# Nanobody mutations against an EVE domain-containing protein from a Planctomycetota bacterium

Target sequence: MAEKNHWLFKQEPESFGWKHLVADGSTWWDGVENALACKHLQAIRPHDLIFLYHTGKEKAVVGEMRALSGPAVPPKALAGSKPTVEVAPIRLLPRPVSLAEIKADPLLAGWDLVRLPRLSVLPVSPEQWNRIWELANSNG

Starting nanobody, numbered sequentially along the chain: DVQLVESGGGLVQPGGSLRLSCAASESSFFDYVMAWYRQGPGEQRELVAVILLEDHTLYADSVKGRFTISRDNAKNMVYLLMSNLRPEDTAVYYCNRGKKSPWGQGTQVTVSS

Computed backbone of the complex, before any changes:
Amino acid sequence: MAEKNHWLFKQEPESFGWKHLVADGSTWWDGVENALACKHLQAIRPHDLIFLYHTGKEKAVVGEMRALSGPAVPPKALAGSKPTVEVAPIRLLPRPVSLAEIKADPLLAGWDLVRLPRLSVLPVSPEQWNRIWELANSNG
Amino acid sequence: DVQLVESGGGLVQPGGSLRLSCAASESSFFDYVMAWYRQGPGEQRELVAVILLEDHTLYADSVKGRFTISRDNAKNMVYLLMSNLRPEDTAVYYCNRGKKSPWGQGTQVTVSS
């Protein structure tokens, strides 16, 4: 039985964040230039689950999205555009899980979110995924 | 192109209830994020309620607790149940998937004594 893969996408929320995604209904995740991030995008399959991480002042995992597609060139994209994925929102976490909490957590310290701070598209292991949800539920 | 048809509006007294319906011309259109918007006289169109993937919902503060968005994928319908209506809820109501879909004609809701 194949399991869904899990990912995390980073985005500066003043330019485009959770509220914009909800208002638009979905978005193609364009503008990714880093070679490793592009490699990760190419591994995403339809129905994979994705955390939305807000950078800037927030520095927190805030919500959950789903991949609607595998890698494809967006409609009306310029010639030569790199394939990316379309995503849609599932829900907000019960509360944001901050980068500070993640850095302090022994189960998350080896995660690429911590190790590679400039990487904007990265994998999340099932253990890391579950731990973020535990943190999101534990301060209630 | 998907055609959206809103219905169920009308004239109702304050405190009353209405159920708005939204039909789409394509099956499964409503498997994704859908929203209700409204536009009052001289106002900009505003988001009222959203139904997300896995049927998670969000509401504008002005309608929270009074309005309920839902959908029925078997009937290819999205609904807005409006309760305890107030004069300030008077508007043309639209269903849409944000700015990415053509707007329908909407359905007029008028709350007046």

All structures and binding outcomes came from computational predictions, not measurements.

## CDR2 and the target's strands

Round 1 changed the binder's L to V at position 53 and E to R at position 54. Predicted affinity fell sharply, and no reliable complex was modelled. L53 had lain against target R66, A88, P89 and I90, with a backbone hydrogen bond to P89, while E54 had formed a salt bridge with R66. Reduced packing or repulsion between arginines could have been responsible.

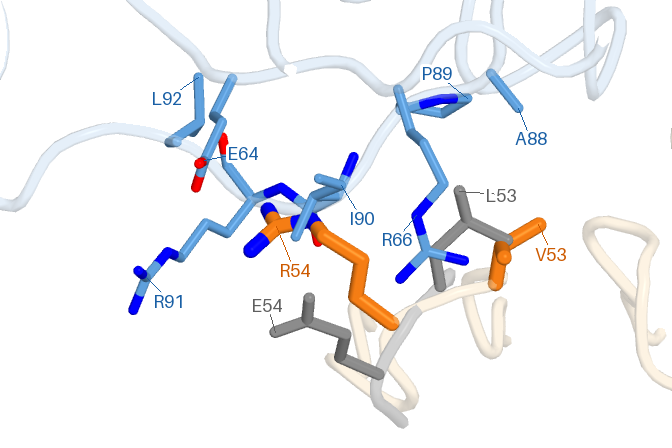
L to V at position 53 and E to R at position 54, overlaid on the parent's pose, with old side chains gray, new ones orange and target residues, including R66, P89 and I90, blue. Dashes in these pictures mark polar contacts in a single prediction; only those that persist from model to model count as bonds in the text.

Round 2, again from the starting design, changed L to P at position 52 and came out far behind in the prediction. The leucine had touched target V22, P89 and I90, whereas the variant could not be placed with confidence. Proline offers less hydrophobic surface and may also have distorted the loop.

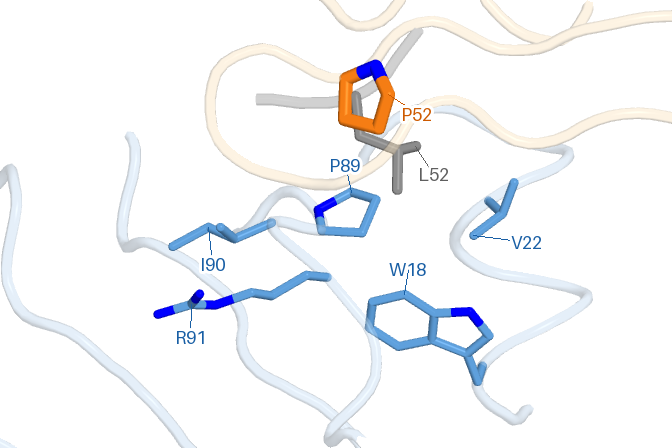
L to P at position 52, overlaid on the parent's pose near target V22, P89 and I90.

## Contacts across the three CDRs

With Y to V at position 32 in round 3, predicted affinity rose, and the variant became the parent. The tyrosine had rested on target L68. Valine made no lasting contact, but the binder's neighbouring D31 gained a salt bridge with target R66, suggesting that the smaller residue let CDR1 settle differently.

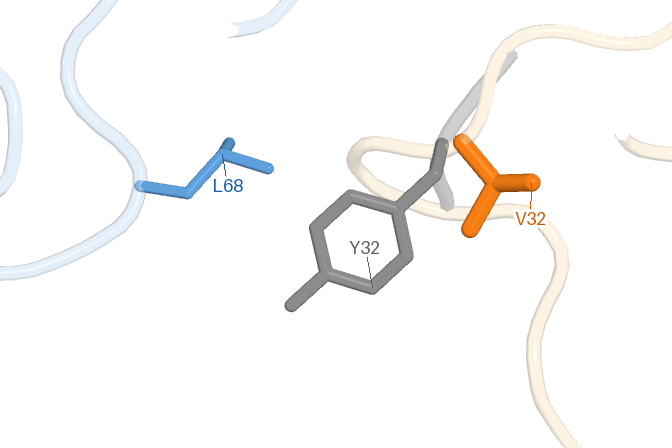
Y to V at position 32, with target L68.

Round 4 combined L to E at position 58 with K to S at position 99. The variant was predicted to bind more tightly, and both mutations were kept. Position 58 exchanged contact with target V22 for a hydrogen bond to W18 and packing against L92. Position 99 gave up a salt bridge with target D24 and gained a backbone hydrogen bond with A23. Either exchange could have supplied the benefit.

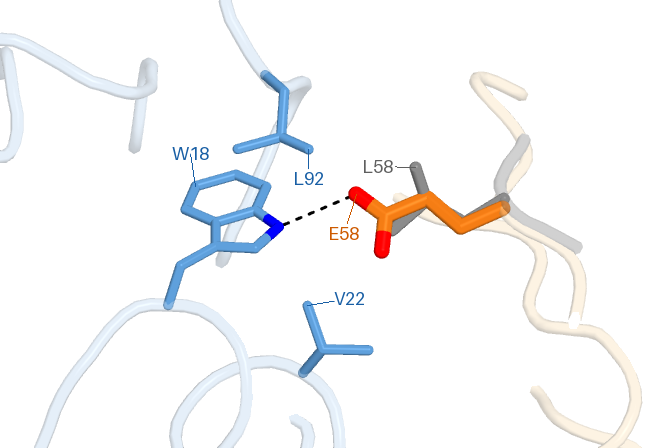
L to E at position 58, with target W18, V22 and L92.

In round 5, L to F at position 52 and R to N at position 97 lowered predicted affinity steeply. No dependable binding arrangement emerged. Binder R97 had only grazed target D24 and G25, so crowding by phenylalanine at target V22, P89 and I90 was a plausible cause, though it was not tested separately.

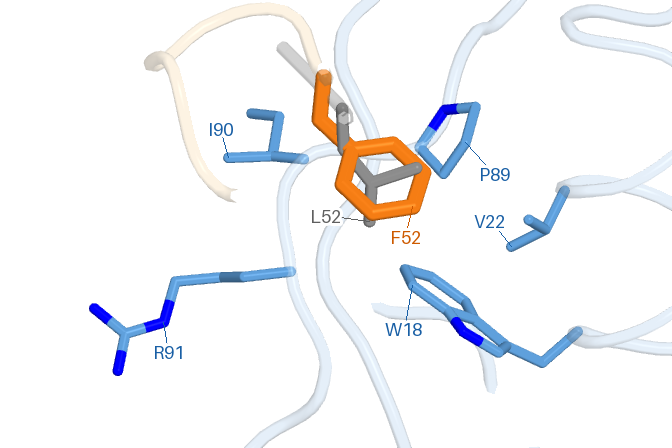
L to F at position 52, with target V22, P89 and I90.

Round 6 paired L to M at position 53 with G to K at position 98 and finished far behind in the prediction. The binder's placement became uncertain. Flexible methionine may have fitted target R66 and A88 through I90 less well than leucine. Alternatively, lysine may have strained CDR3 where glycine had only brushed target A23 and D24.

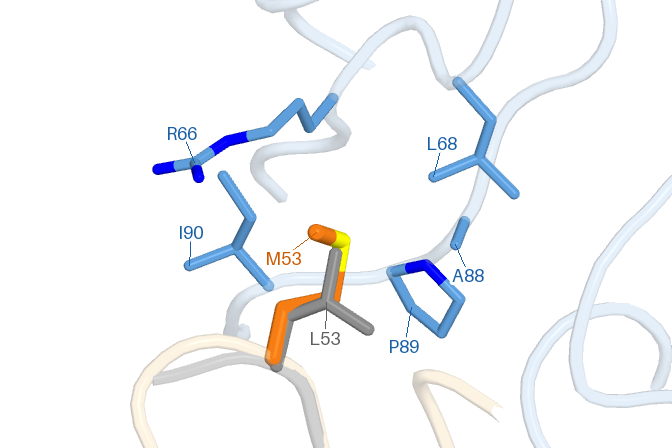
L to M at position 53, with target R66, A88, P89 and I90.

Round 7 changed E to I at position 58, and the variant was predicted to bind more weakly. Isoleucine touched target V22, as the original leucine had, and lost the contacts with W18 and L92. This suggested that a hydrogen bond acceptor for the tryptophan was worth more here than extra hydrophobic contact with V22.

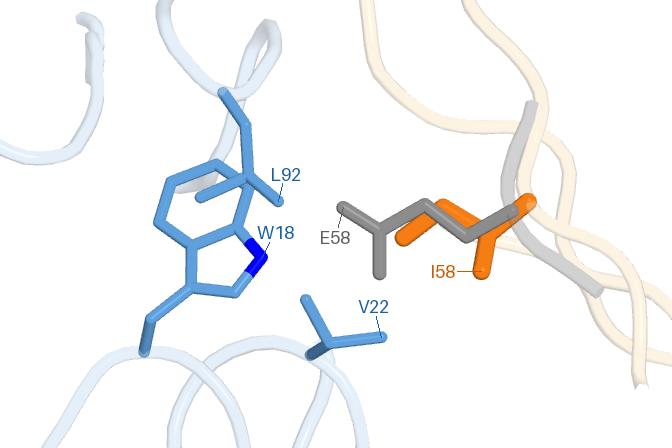
E to I at position 58, with target W18, V22 and L92.

After D to Q at position 31 in round 8, predicted affinity fell. Aspartate had paired with target R66, while neutral glutamine found no steady partner. The negative charge therefore appeared to matter.

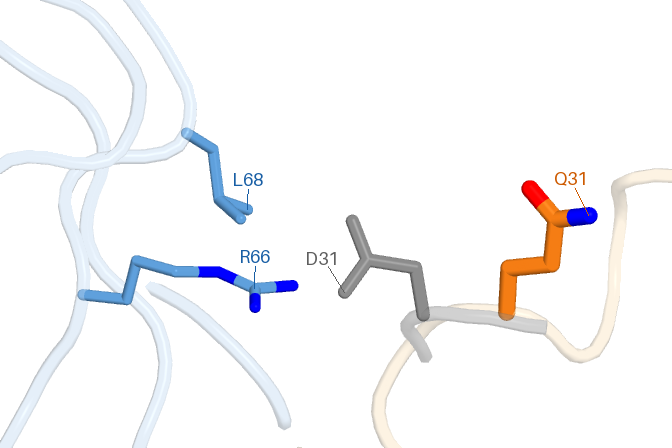
D to Q at position 31, with target R66 and L68.

## The target's 88–92 strand and residues 22–26

Round 9 introduced L to F at position 53 and H to F at position 56, and predicted affinity dropped greatly. F53 kept target R66 and I90 but lost A88 and P89, including the backbone hydrogen bond, and F56 kept only R91. Binder D31, L52 and E54 also lost contact with target R66, V22 and I90, respectively. The two rings seemed to displace the binder, despite a new hydrogen bond from its Y37 to the backbone of target A23.

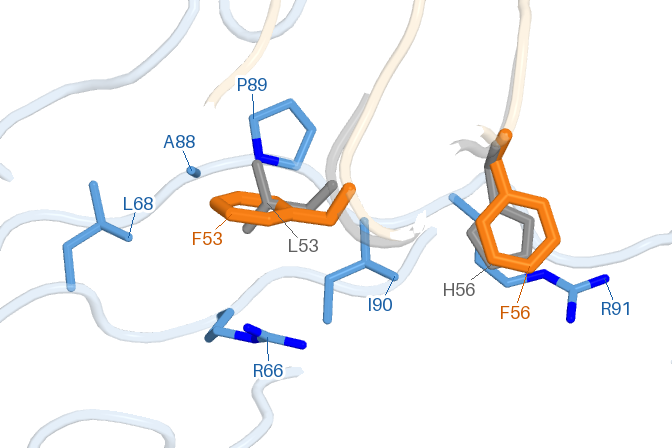
L to F at position 53 and H to F at position 56, with target R66, P89, I90 and R91.

Round 10 changed D to N at position 31 and V to F at position 33. This variant came out far behind in the prediction. Asparagine lost the salt bridge with target R66. Phenylalanine added target V22 to valine's contacts with G25 and P89, and binder Y37 again bonded to target A23, but the backbone bond between binder L53 and target P89 disappeared. The added contacts apparently did not offset the losses.

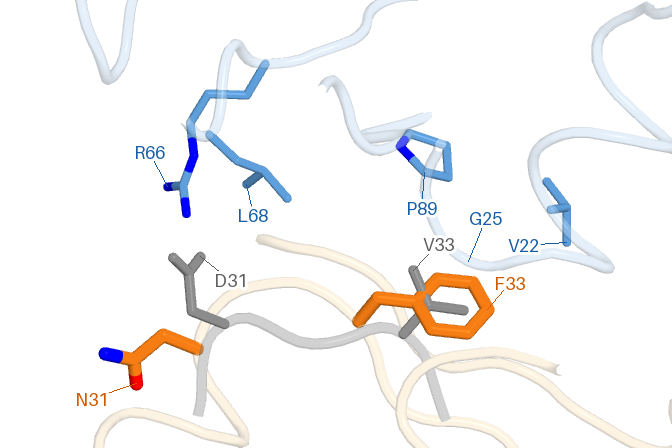
D to N at position 31 and V to F at position 33, with target V22, G25, R66 and P89.

In round 11, K to I at position 100 lowered predicted affinity. Lysine had formed a salt bridge with target D24, which isoleucine could not replace, and binder S99 also lost its backbone bond with target A23. The charge pair may have held CDR3 against this part of the target.

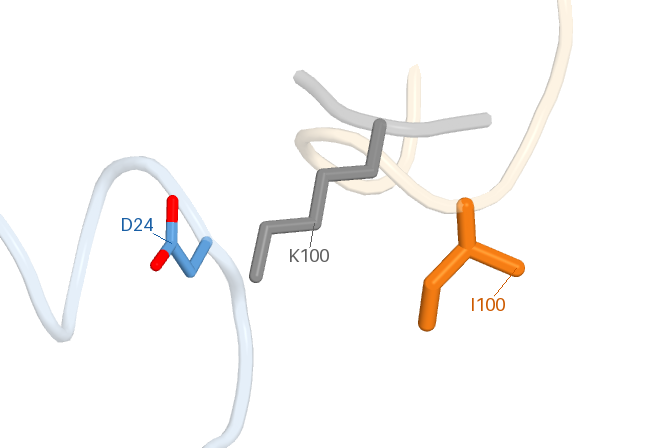
K to I at position 100, with target D24.

Round 12 changed L to I at position 52, giving a variant predicted to bind much more weakly. It had no well-defined position on the target. Because the two side chains differ in branching rather than size, the fit against target V22, P89 and I90 seemed to depend on shape as well as hydrophobicity.

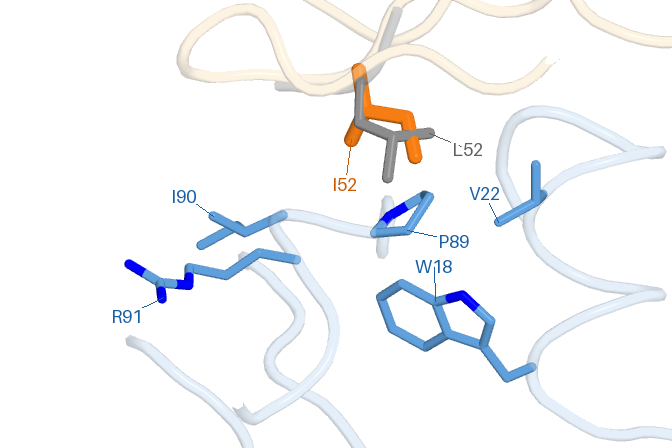
L to I at position 52, with target V22, P89 and I90.

Round 13 introduced V to M at both positions 33 and 50, and predicted affinity fell steeply. V33 had contacted target G25 and P89, and V50 had contacted target V22. No convincing complex was modelled, perhaps because the longer side chains lacked room.

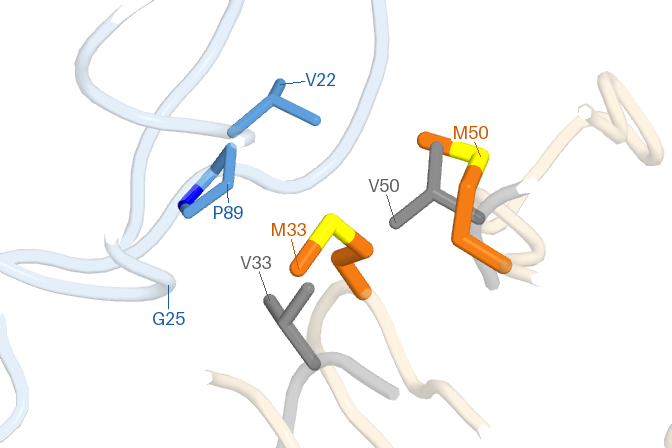
V to M at positions 33 and 50, with target V22, G25 and P89.

With H to M at position 56, round 14 ended far behind the parent in the prediction. Methionine retained target R91 but lost I90. Binder S99 lost its bond with target A23, although K100 gained packing against target D24 and a hydrogen bond to the S26 backbone. Phenylalanine had also lost I90 in round 9, suggesting that the compact, polar histidine ring suited this site.

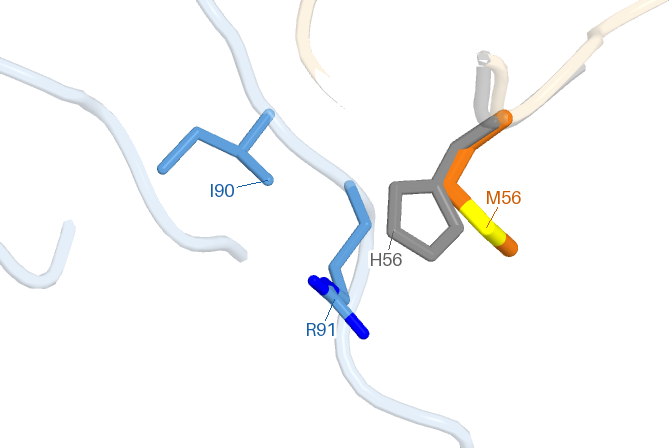
H to M at position 56, with target I90 and R91.

Round 15 combined D to F at position 31 with L to M at position 52, and binding was predicted to be far weaker. Phenylalanine made no stable contact in place of the salt bridge to target R66. Methionine held target P89 but no longer met V22 or I90. Both losses probably contributed.

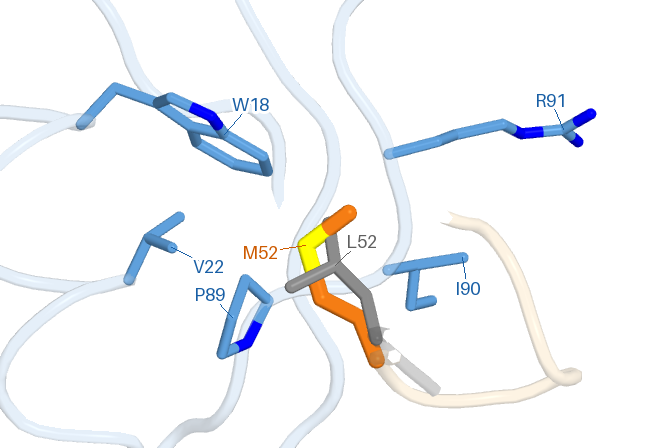
L to M at position 52, with target V22, P89 and I90.

## CDR positions in and around the binding face

Round 16 changed M to I at position 34 and T to I at position 57. The variant came out ahead in the prediction and became the parent. Neither position had steady target contact before or after, so direct contacts did not explain the gain. The binder's framework residue Y37 did acquire a hydrogen bond to the backbone of target A23, possibly through a small shift in the binder.

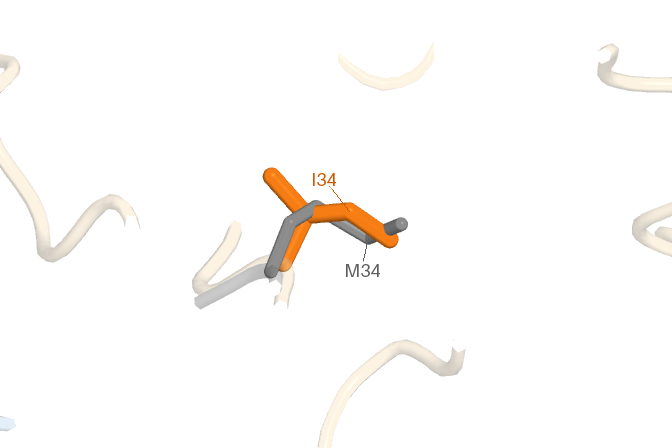
M to I at position 34, with no target residue near enough to be drawn.

In round 17, L to E at position 52 and S to N at position 99 caused a large fall in predicted affinity. The modelled arrangement was unreliable. In this parent, S99 only skimmed target A23 and D24, so placing a charge against nonpolar target V22, P89 and I90 was the likelier cause.

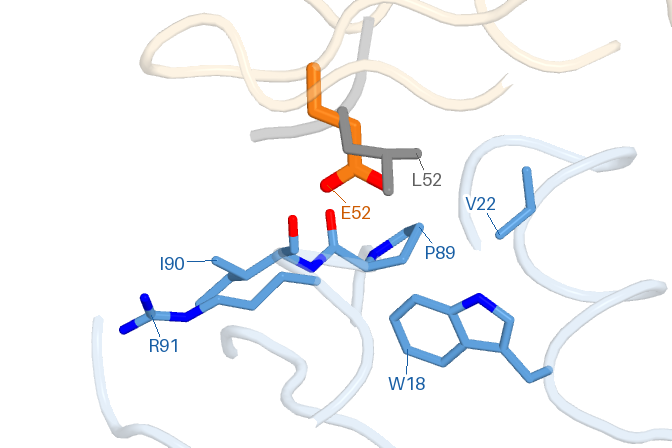
L to E at position 52, overlaid on the parent's pose near target V22, P89 and I90.

Round 18 paired V to R at position 50 with L to K at position 53. The variant was predicted to bind far more weakly and could not be confidently positioned. Both mutations put positive charges at hydrophobic contacts, one at target V22 and the other at A88 through I90, where target R66 may also have repelled the lysine.

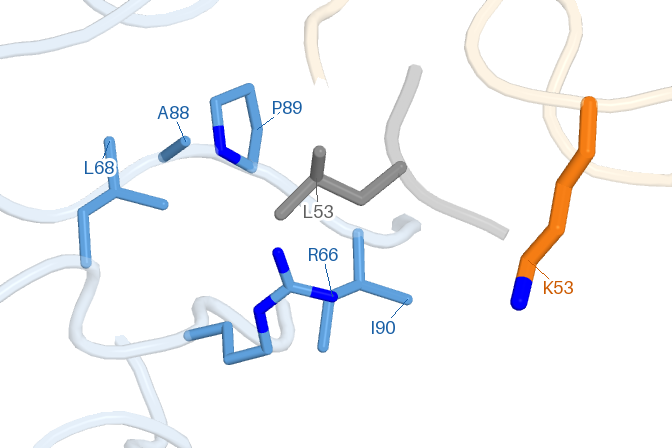
L to K at position 53, overlaid on the parent's pose near target R66, A88, P89 and I90.

## The interface as a whole

The best design came from round 16 and was far ahead of the start in the prediction. It carried Y to V at position 32, M to I at position 34, T to I at position 57, L to E at position 58 and K to S at position 99.

Final sequence: DVQLVESGGGLVQPGGSLRLSCAASESSFFDVVIAWYRQGPGEQRELVAVILLEDHIEYADSVKGRFTISRDNAKNMVYLLMSNLRPEDTAVYYCNRGSKSPWGQGTQVTVSS

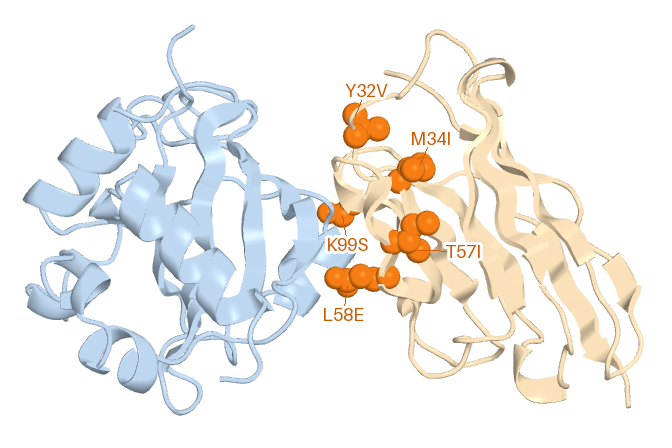
The final complex, with the target pale blue, the binder pale orange and side chains that differ from the start as orange spheres.

The predictions favored a closely fitted aliphatic core. Binder L52 covered target V22, P89 and I90, and L53 lay along the target strand with a backbone hydrogen bond to P89. Small valines at binder positions 33 and 50 filled out this patch, while E54 touched target I90 and H56 spanned I90 and R91.

Around the core, they favored polar partners: an acid at binder position 31 for target R66, glutamate at 58 for target W18, and Y37 for the backbone of target A23. Lysine was preferred to isoleucine at binder position 100, although its salt bridge to target D24 was not among the final design's steady contacts. Valine was preferred to tyrosine at 32, and the isoleucines at 34 and 57 helped as a pair.

The predictions argued against replacing binder L52, even with isoleucine, against methionine at 56, and against removing the charge at 31, 58 or 100. Variants that replaced L53 or enlarged positions 33 or 50 also fared badly, though each carried two mutations.